An arginine on a loop of YxjI, a protein from Bacillaceae, stood at the heart of this binding site, within reach of both helices of a 73-residue minibinder. Hydrophobic side chains shared its loop, and a second loop offered a pair of phenylalanines. Every structure and binding outcome described here came from computation, and none was measured.

Target sequence: MVKQTLFVSDNFFSAGRTDIFNDAQEKVGEINLKSIFSAELDVLNMDGETIVNGRFPFLSRRWIVAGSRGEEIGELKARLAFFSKKYEYSTADGRIFEIESEAFSNLYIMYDENRNEAGRFEKISGFFSSPAFQLTSFDEGLDIYEFIAVVMGVNAIQKAERNTRNAAH

Starting binder: NPIIMYLIIARITILIILAILENQIDGVEDKAEKGDKKAMKKLKELIAEYDYLDDKLNKLTKKYNKEVKKAAQ

Predicted structure:
Amino acid sequence: MVKQTLFVSDNFFSAGRTDIFNDAQEKVGEINLKSIFSAELDVLNMDGETIVNGRFPFLSRRWIVAGSRGEEIGELKARLAFFSKKYEYSTADGRIFEIESEAFSNLYIMYDENRNEAGRFEKISGFFSSPAFQLTSFDEGLDIYEFIAVVMGVNAIQKAERNTRNAAH
Amino acid sequence: NPIIMYLIIARITILIILAILENQIDGVEDKAEKGDKKAMKKLKELIAEYDYLDDKLNKLTKKYNKEVKKAAQ
Repeated sequence: MVKQTLFVSDNFFSAGRTDIFNDAQEKVGEINLKSIFSAELDVLNMDGETIVNGRFPFLSRRWIVAGSRGEEIGELKARLAFFSKKYEYSTADGRIFEIESEAFSNLYIMYDENRNEAGRFEKISGFFSSPAFQLTSFDEGLDIYEFIAVVMGVNAIQKAERNTRNAAH
Repeated sequence: NPIIMYLIIARITILIILAILENQIDGVEDKAEKGDKKAMKKLKELIAEYDYLDDKLNKLTKKYNKEVKKAAQ
């Protein structure tokens, strides 16, 4: 059985650095949101090496998740549905996941093709006197650091949609 | 490289159209959710057009990446 749990501080969606903690409150890596304009991020291990990268390619609406050697491992896109916004993550090895987000960005749930919950990202309150986000991966084919990049990608798509609408006025 | 320039211009054009479609979708979505049949019909048409252009943008992006890689050799 595979279950992984990590915690990030509530500045996760803000530009800059965010520490990643395990359930023993030990730092196990960090997230570097490299630019507020490109939304590109790296997820780093304790040696400062990139585990995964997320970014929009030039003039693209697809968020690309890349592995430690820069190889594309997945692609995230928005899916328009009646009265709901959903996101589809497609991996290089042919798996498809659907991400649902709540209106206040407090909950992201990732579902596999059989509608089994593969991952969960949720705000928790009051842990160590500070708000934080908890990430849980339940799927052995979903690396929890890859899941971090997917959640940030959903947020980045949402921000880009708002900015594009404002500029088109 | 004229192919690369064409792909940049085409993709910019599609991005602008997608932004306009998103605004139009927002403008009819509330009425459609409340049961307005004309708004629902318009919403379906807008979503279909958006999906078509989003898919076209992705295909042109992959062609752009291929042409840039080819030109760098």

Each variant was compared with the template, the best design up to that point.

## Variant 1: p.Leu57Tyr

Leu57, on the binder's second helix, rested against that central arginine, target Arg61. The predicted call on p.Leu57Tyr was sharply reduced binding. The variant could not be placed on the target with confidence, so no new contacts could be read, but the larger ring may have crowded the loop. The template stayed unchanged.

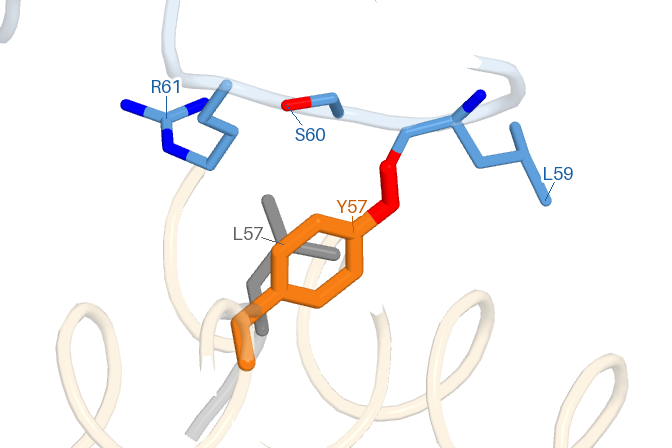
The p.Leu57Tyr replacement beside target Leu59, Ser60 and Arg61, with the old side chain gray, the new one orange and target residues blue. In every panel, a dashed line is a polar contact in that particular model; the text goes by what most predictions agree on, which may be fewer bonds.

## Variant 2: p.Leu18Glu

Leu18, on the binder's first helix, also leaned on target Arg61. Replacing it with glutamate left predicted affinity about the same. Glu18 kept the packing and added a salt bridge to Arg61, while binder Ile47 reached target Leu80. However, binder Tyr50 lost its hydrogen bond to Arg61, and binder Ile8 left target Phe58. Gains and losses may have cancelled, and the replacement was not kept.

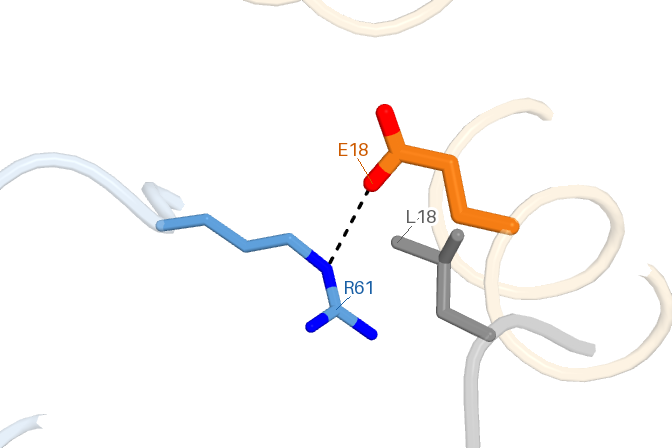
The p.Leu18Glu replacement beside target Arg61.

## Variant 3: p.Leu57Asn

Binder Leu57, which lay against target Arg61, was next replaced by asparagine. With p.Leu57Asn in place, the binder was predicted to bind better. Asn57 traded the arginine contact for a hydrogen bond to the backbone of target Leu59. Loops often leave backbone groups available, and a compact amide probably suited this spot better than either leucine or the much longer tyrosine. This variant became the template.

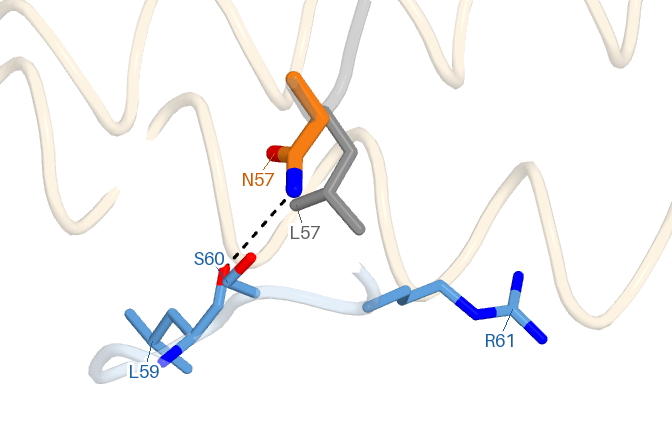
The p.Leu57Asn replacement with target Leu59, Ser60 and Arg61.

## Variant 4: p.Asp54Lys

Asp54, on the binder's second helix, formed a salt bridge with target Arg62. For p.Asp54Lys, the computed binding verdict was strongly unfavorable, and no reliable bound arrangement emerged. Reversing the charge near target Arg61, Arg62 and Lys77 probably turned attraction into repulsion. Asp54 was retained.

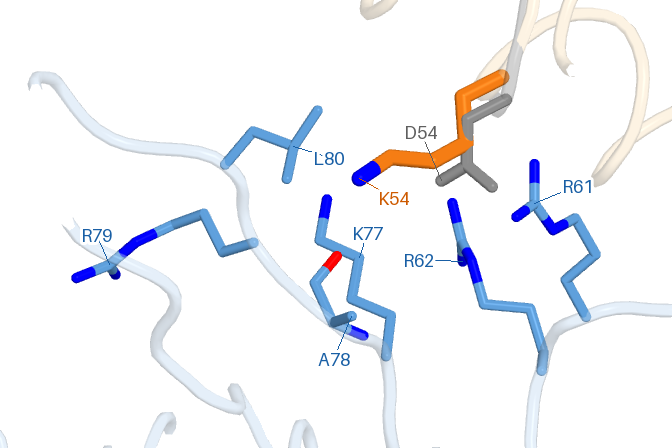
The p.Asp54Lys variant laid onto the earlier design's pose, near target Arg61, Arg62, Lys77 and Arg79.

## Variant 5: p.Ile47Asp

Ile47, on the same binder helix, made a hydrophobic contact with target Phe82. The prediction for p.Ile47Asp was much weaker binding. The variant's position on the target was uncertain, but a likely cost was setting a water-loving carboxylate against a nonpolar surface. The template kept its isoleucine.

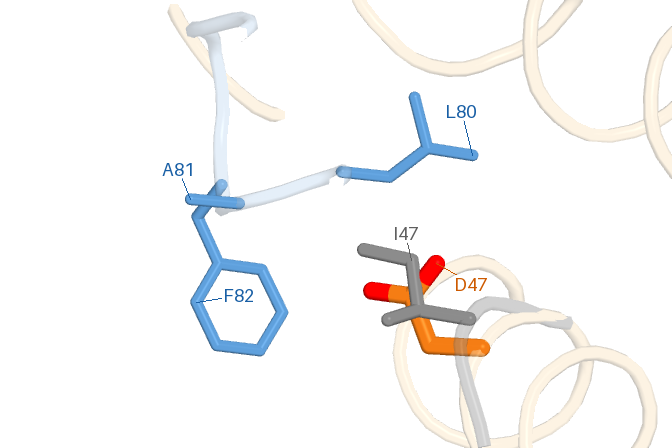
The p.Ile47Asp variant laid onto the earlier design's pose, with target Leu80, Ala81 and Phe82.

## Variant 6: p.Arg11Gln

Arg11, on the binder's first helix, hydrogen-bonded to the backbone of target Phe58 and Leu59 and lay against Leu59. Changing it to glutamine raised predicted affinity. Gln11 kept both interactions with Leu59 but gave up the bond to Phe58, and binder Thr61 gained contact with target Pro57 and Ser60. The shorter, neutral side chain may have let the binder settle closer to this positively charged loop. Gln11 joined Asn57 in the template.

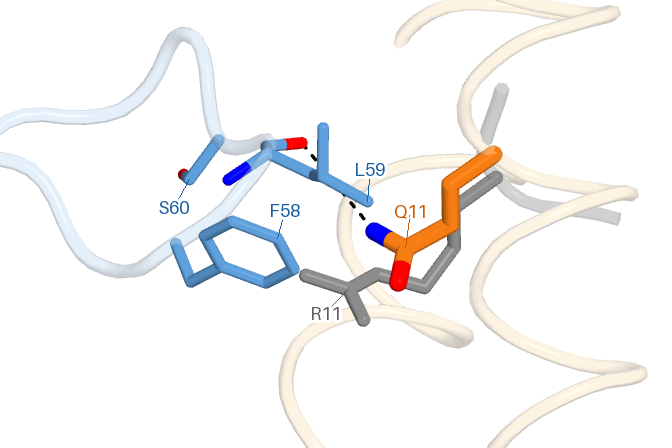
The p.Arg11Gln replacement with target Phe58, Leu59 and Ser60.

## Variant 7: p.Lys66Arg

Lys66, late in the binder's second helix, had no lasting contact with the target. With p.Lys66Arg in place, the binder was expected to bind about as well as before. Arginine found no partner either, consistent with a charge-preserving swap outside the interface. The template was left alone.

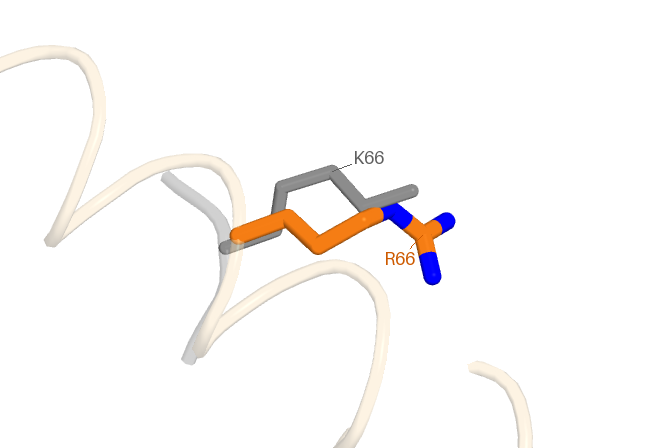
The p.Lys66Arg replacement, with no target residue close enough to draw.

## Variant 8: p.Leu18Met

Binder Leu18, still against target Arg61, was changed to methionine. The modelled binding verdict was neutral. Met18 touched the same arginine, suggesting that either nonpolar side chain could supply this packing. Leucine stayed.

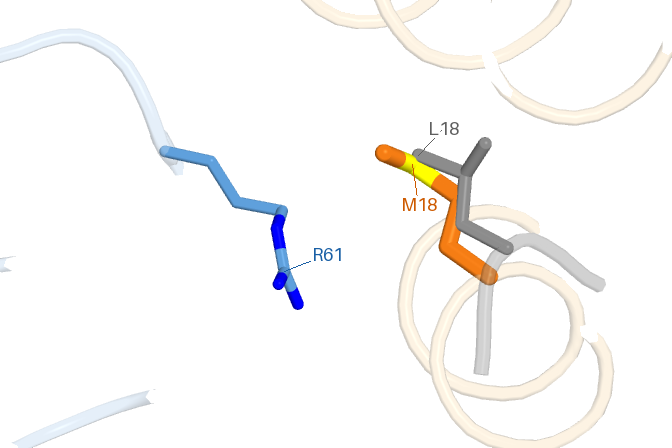
The p.Leu18Met replacement beside target Arg61.

## Variant 9: Positions 18, 33, 43 and 62

This variant combined p.Leu18Glu, p.Glu33Tyr, p.Leu43Lys and p.Lys62Arg. In the template, Leu18 touched target Arg61, Glu33 touched target Phe83, Leu43 met target Phe82 and Phe83, and Lys62 formed salt bridges with target Glu72 and Glu75. The predicted call was little change in binding.

Glu18 again added a salt bridge to Arg61, and binder Arg62 preserved the lysine's pairings. Lys43 lay against Phe82 and hydrogen-bonded to its backbone. Meanwhile, binder Tyr33, Ala32 and Met40 were out of contact with Phe83, and binder Tyr50 lost its bond to Arg61. New polar contacts perhaps offset the lost packing. The set was not adopted.

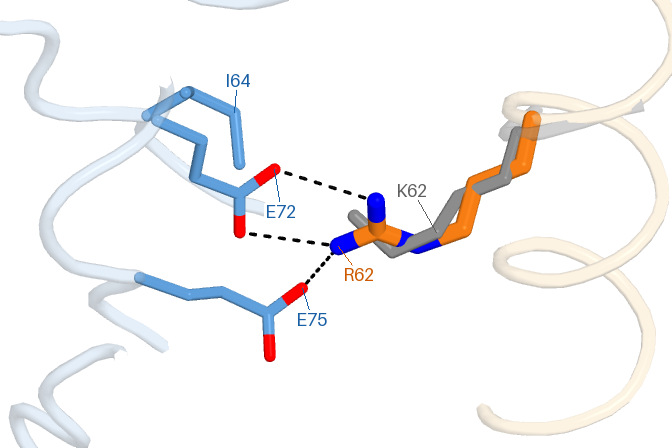
The p.Lys62Arg replacement with target Ile64, Glu72 and Glu75.

## Variant 10: p.Asp26Met

Asp26, on the binder's first helix, formed a salt bridge with Arg165 on a target helix. Methionine here kept predicted affinity essentially unchanged. Met26 rested against the arginine instead, so packing may have compensated, or the bridge may have contributed little, as is common for exposed charge pairs. Asp26 remained.

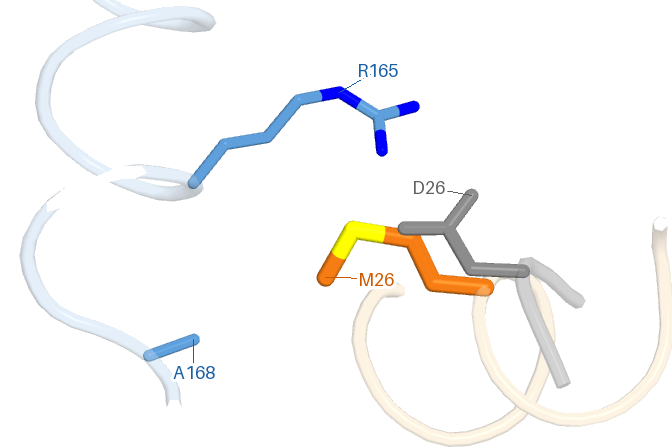
The p.Asp26Met replacement with target Arg165 and Ala168.

## Variant 11: p.Ala32Gly

Ala32, on the binder's first helix, touched target Phe83. With p.Ala32Gly in place, modelled binding was about the same. Glycine only grazed the phenylalanine, which suggested that the missing methyl group had contributed little. The template kept alanine.

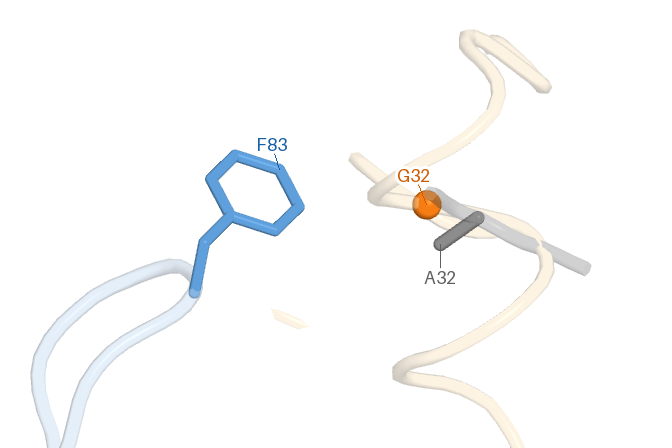
The p.Ala32Gly replacement beside target Phe83.

## Variant 12: Positions 8, 18, 25 and 50

Here p.Ile8Tyr, p.Leu18Glu, p.Ile25Gln and p.Tyr50Leu came together. Binder Ile8 had contacted target Phe58 and Leu59, Leu18 had touched target Arg61, and Ile25 had brushed target Leu80. Binder Tyr50 had hydrogen-bonded to Arg61 while resting on Leu80. The predicted binding verdict was strongly unfavorable.

Tyr8 kept the isoleucine's partners and Glu18 made its salt bridge, but Gln25 had no stable contact and Leu50 scarcely reached Leu80. Binder Gln11 also lost its hydrogen bond to the Leu59 backbone. A disturbed fit along that loop was one possible cause, though no single replacement could be blamed. All were dropped.

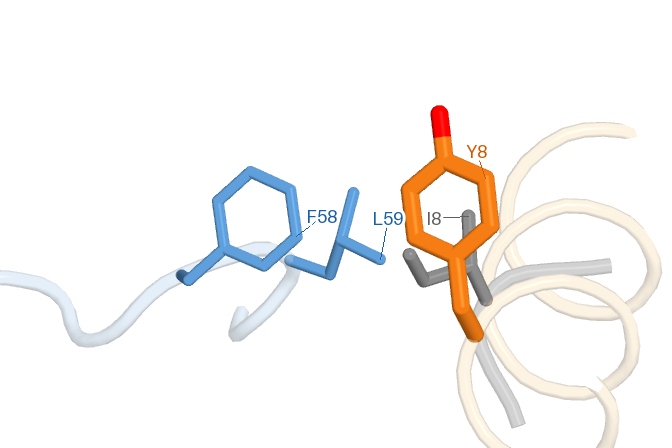
The p.Ile8Tyr replacement with target Phe58 and Leu59.

## Variant 13: Positions 23, 43, 50 and 66

The replacements were p.Asn23Gln, p.Leu43Tyr, p.Tyr50Val and p.Lys66Arg. In the template, Asn23 and Lys66 had no regular target partner, Leu43 lay against target Phe82 and Phe83, and Tyr50 engaged target Arg61 and Leu80. The predicted call was enhanced binding.

Tyr43 nestled against Leu80 and Phe83 and hydrogen-bonded to the Phe83 backbone. Val50 only skimmed Arg61, while Gln23 and Arg66 stayed unengaged. Binder Glu29 gained contact with Phe83 and binder Asp54 gained a salt bridge to Arg61, as binder Met40, Lys44 and Ile47 released Phe82. This shifted grip may have explained the gain, but the credit belonged to the set, which became the template.

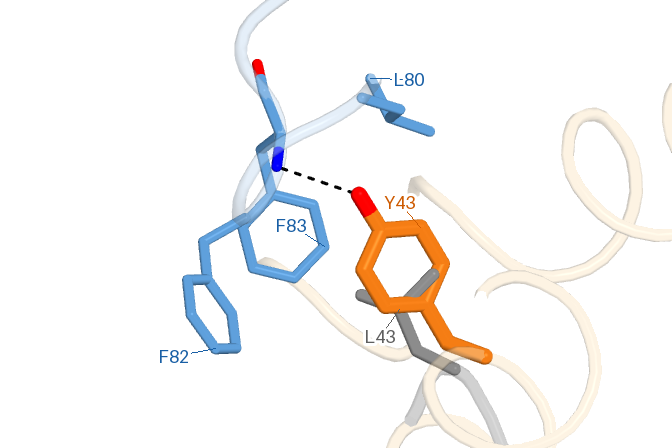
The p.Leu43Tyr replacement with target Leu80, Phe82 and Phe83.

## Variant 14: p.Tyr43Lys

Binder Tyr43 now touched target Leu80 and Phe83 and bonded to the latter's backbone. Replacing it with lysine left computed affinity about level. Lys43 moved both packing and backbone bonding to target Phe82. Binder Met40 and Ile47 regained Phe82, while binder Glu29, Ala32 and Glu33 lost Phe83. The loop apparently could be held through either phenylalanine, so the tyrosine ring did not seem essential to the preceding gain. The template retained Tyr43.

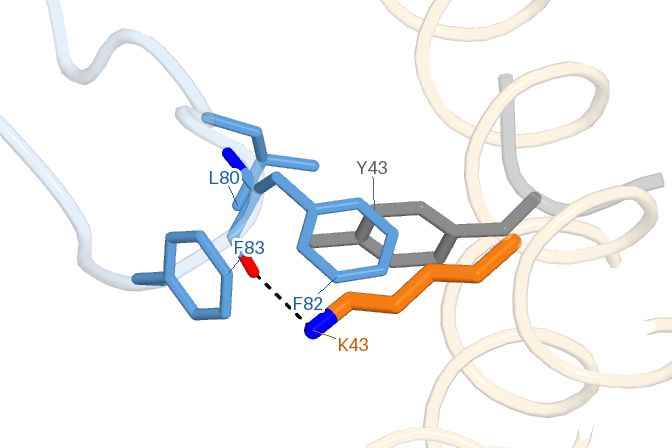
The p.Tyr43Lys replacement with target Leu80, Phe82 and Phe83.

## Variant 15: Positions 33, 43, 57 and 58

This variant carried p.Glu33Lys, p.Tyr43Glu, p.Asn57Leu and p.Asn58His. Binder Glu33 had touched target Phe83, and Tyr43 had held target Leu80 and Phe83. Binder Asn57 had bonded to the target's Leu59 backbone, while Asn58 had leaned on target Arg62 and hydrogen-bonded to target Glu75. With these replacements in place, the binder was predicted to bind far worse.

Lys33 and His58 preserved the earlier contacts, but Glu43 hardly reached either phenylalanine of its loop, and Leu57 returned to target Arg61. Leu59 lost its backbone bonds to binder positions 11 and 57 and its contact with binder Ile8, while binder Glu29 left Phe83. Both loops were probably held more loosely. Leucine had already fared worse than asparagine at position 57, but its share of this loss was unknown. The template stood.

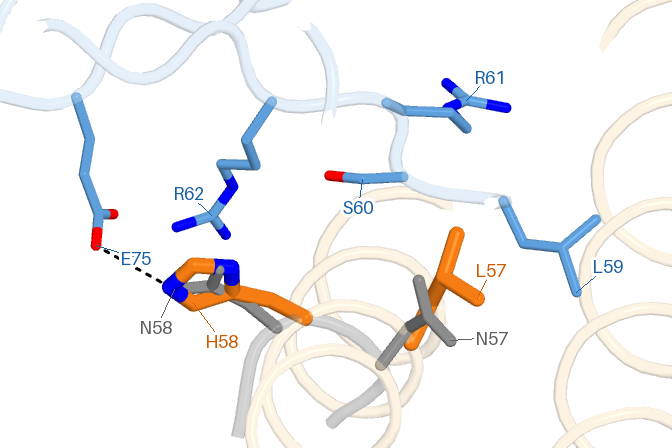
The p.Asn58His and p.Asn57Leu replacements with target Leu59, Ser60, Arg61, Arg62 and Glu75.

## Variant 16: Positions 15, 18, 22 and 47

The set comprised p.Leu15Phe, p.Leu18Phe, p.Glu22Asp and p.Ile47Glu. Binder Leu15 had contacted target Leu59 and Arg61, Leu18 had rested on that arginine, and Glu22 had formed a salt bridge with it. Binder Ile47 had lain against target Leu80. The computed binding verdict was heavily unfavorable.

Each new side chain kept its predecessor's partners, and Phe15 added target Ser60. However, binder Ile8 lost Leu59, and binder Tyr43 lost Leu80 and its bond to the target's Phe83 backbone. The bulky rings may have displaced the binder, and an acid at position 47 echoed p.Ile47Asp, but these effects could not be separated. None was carried forward.

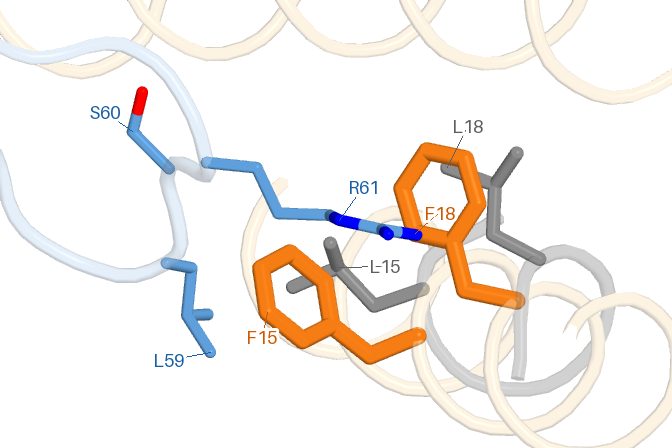
The p.Leu15Phe and p.Leu18Phe replacements with target Leu59, Ser60 and Arg61.

## What the target wanted

Variant 13 was the best design overall, with a confidently modelled interface and far better predicted binding than the starting binder. It carried p.Arg11Gln, p.Asn23Gln, p.Leu43Tyr, p.Tyr50Val, p.Leu57Asn and p.Lys66Arg.

Final binder: NPIIMYLIIAQITILIILAILEQQIDGVEDKAEKGDKKAMKKYKELIAEVDYLDDKNNKLTKKYNREVKKAAQ

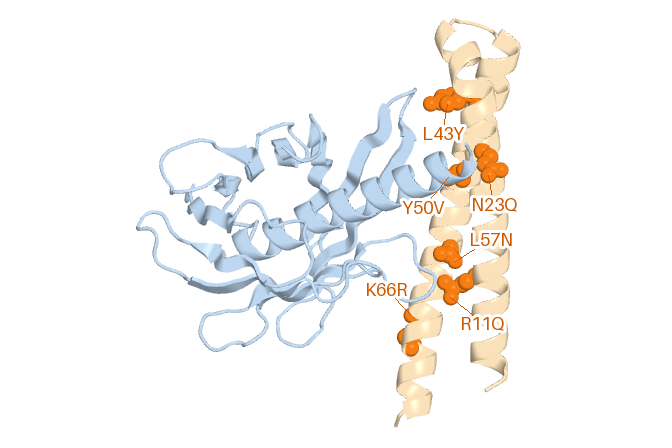
The whole final complex, with the target pale blue, the binder pale orange and side chains that differ from the start as orange spheres.

The predictions favored neutral amides at binder positions 11 and 57, hydrogen-bonded to the backbone of target Leu59, with nonpolar binder residues 8, 12 and 15 gathered around that leucine. The favored design also matched charges: binder Glu22 and Asp54 met target Arg61, Asp54 also met target Arg62, and a basic residue at binder position 62 met target Glu72 and Glu75. At the target's Leu80 to Phe83 stretch, the predictions favored a hydrophobic binder residue 47, and a residue 43 able both to pack and to bond to backbone, as tyrosine and lysine did.

Binder positions 18, 26, 32 and 66 tolerated the single replacements tried. The predictions argued against a bulky ring at 57, a positive charge at 54, an acid at 47, and combinations that loosened the hold on target Leu59.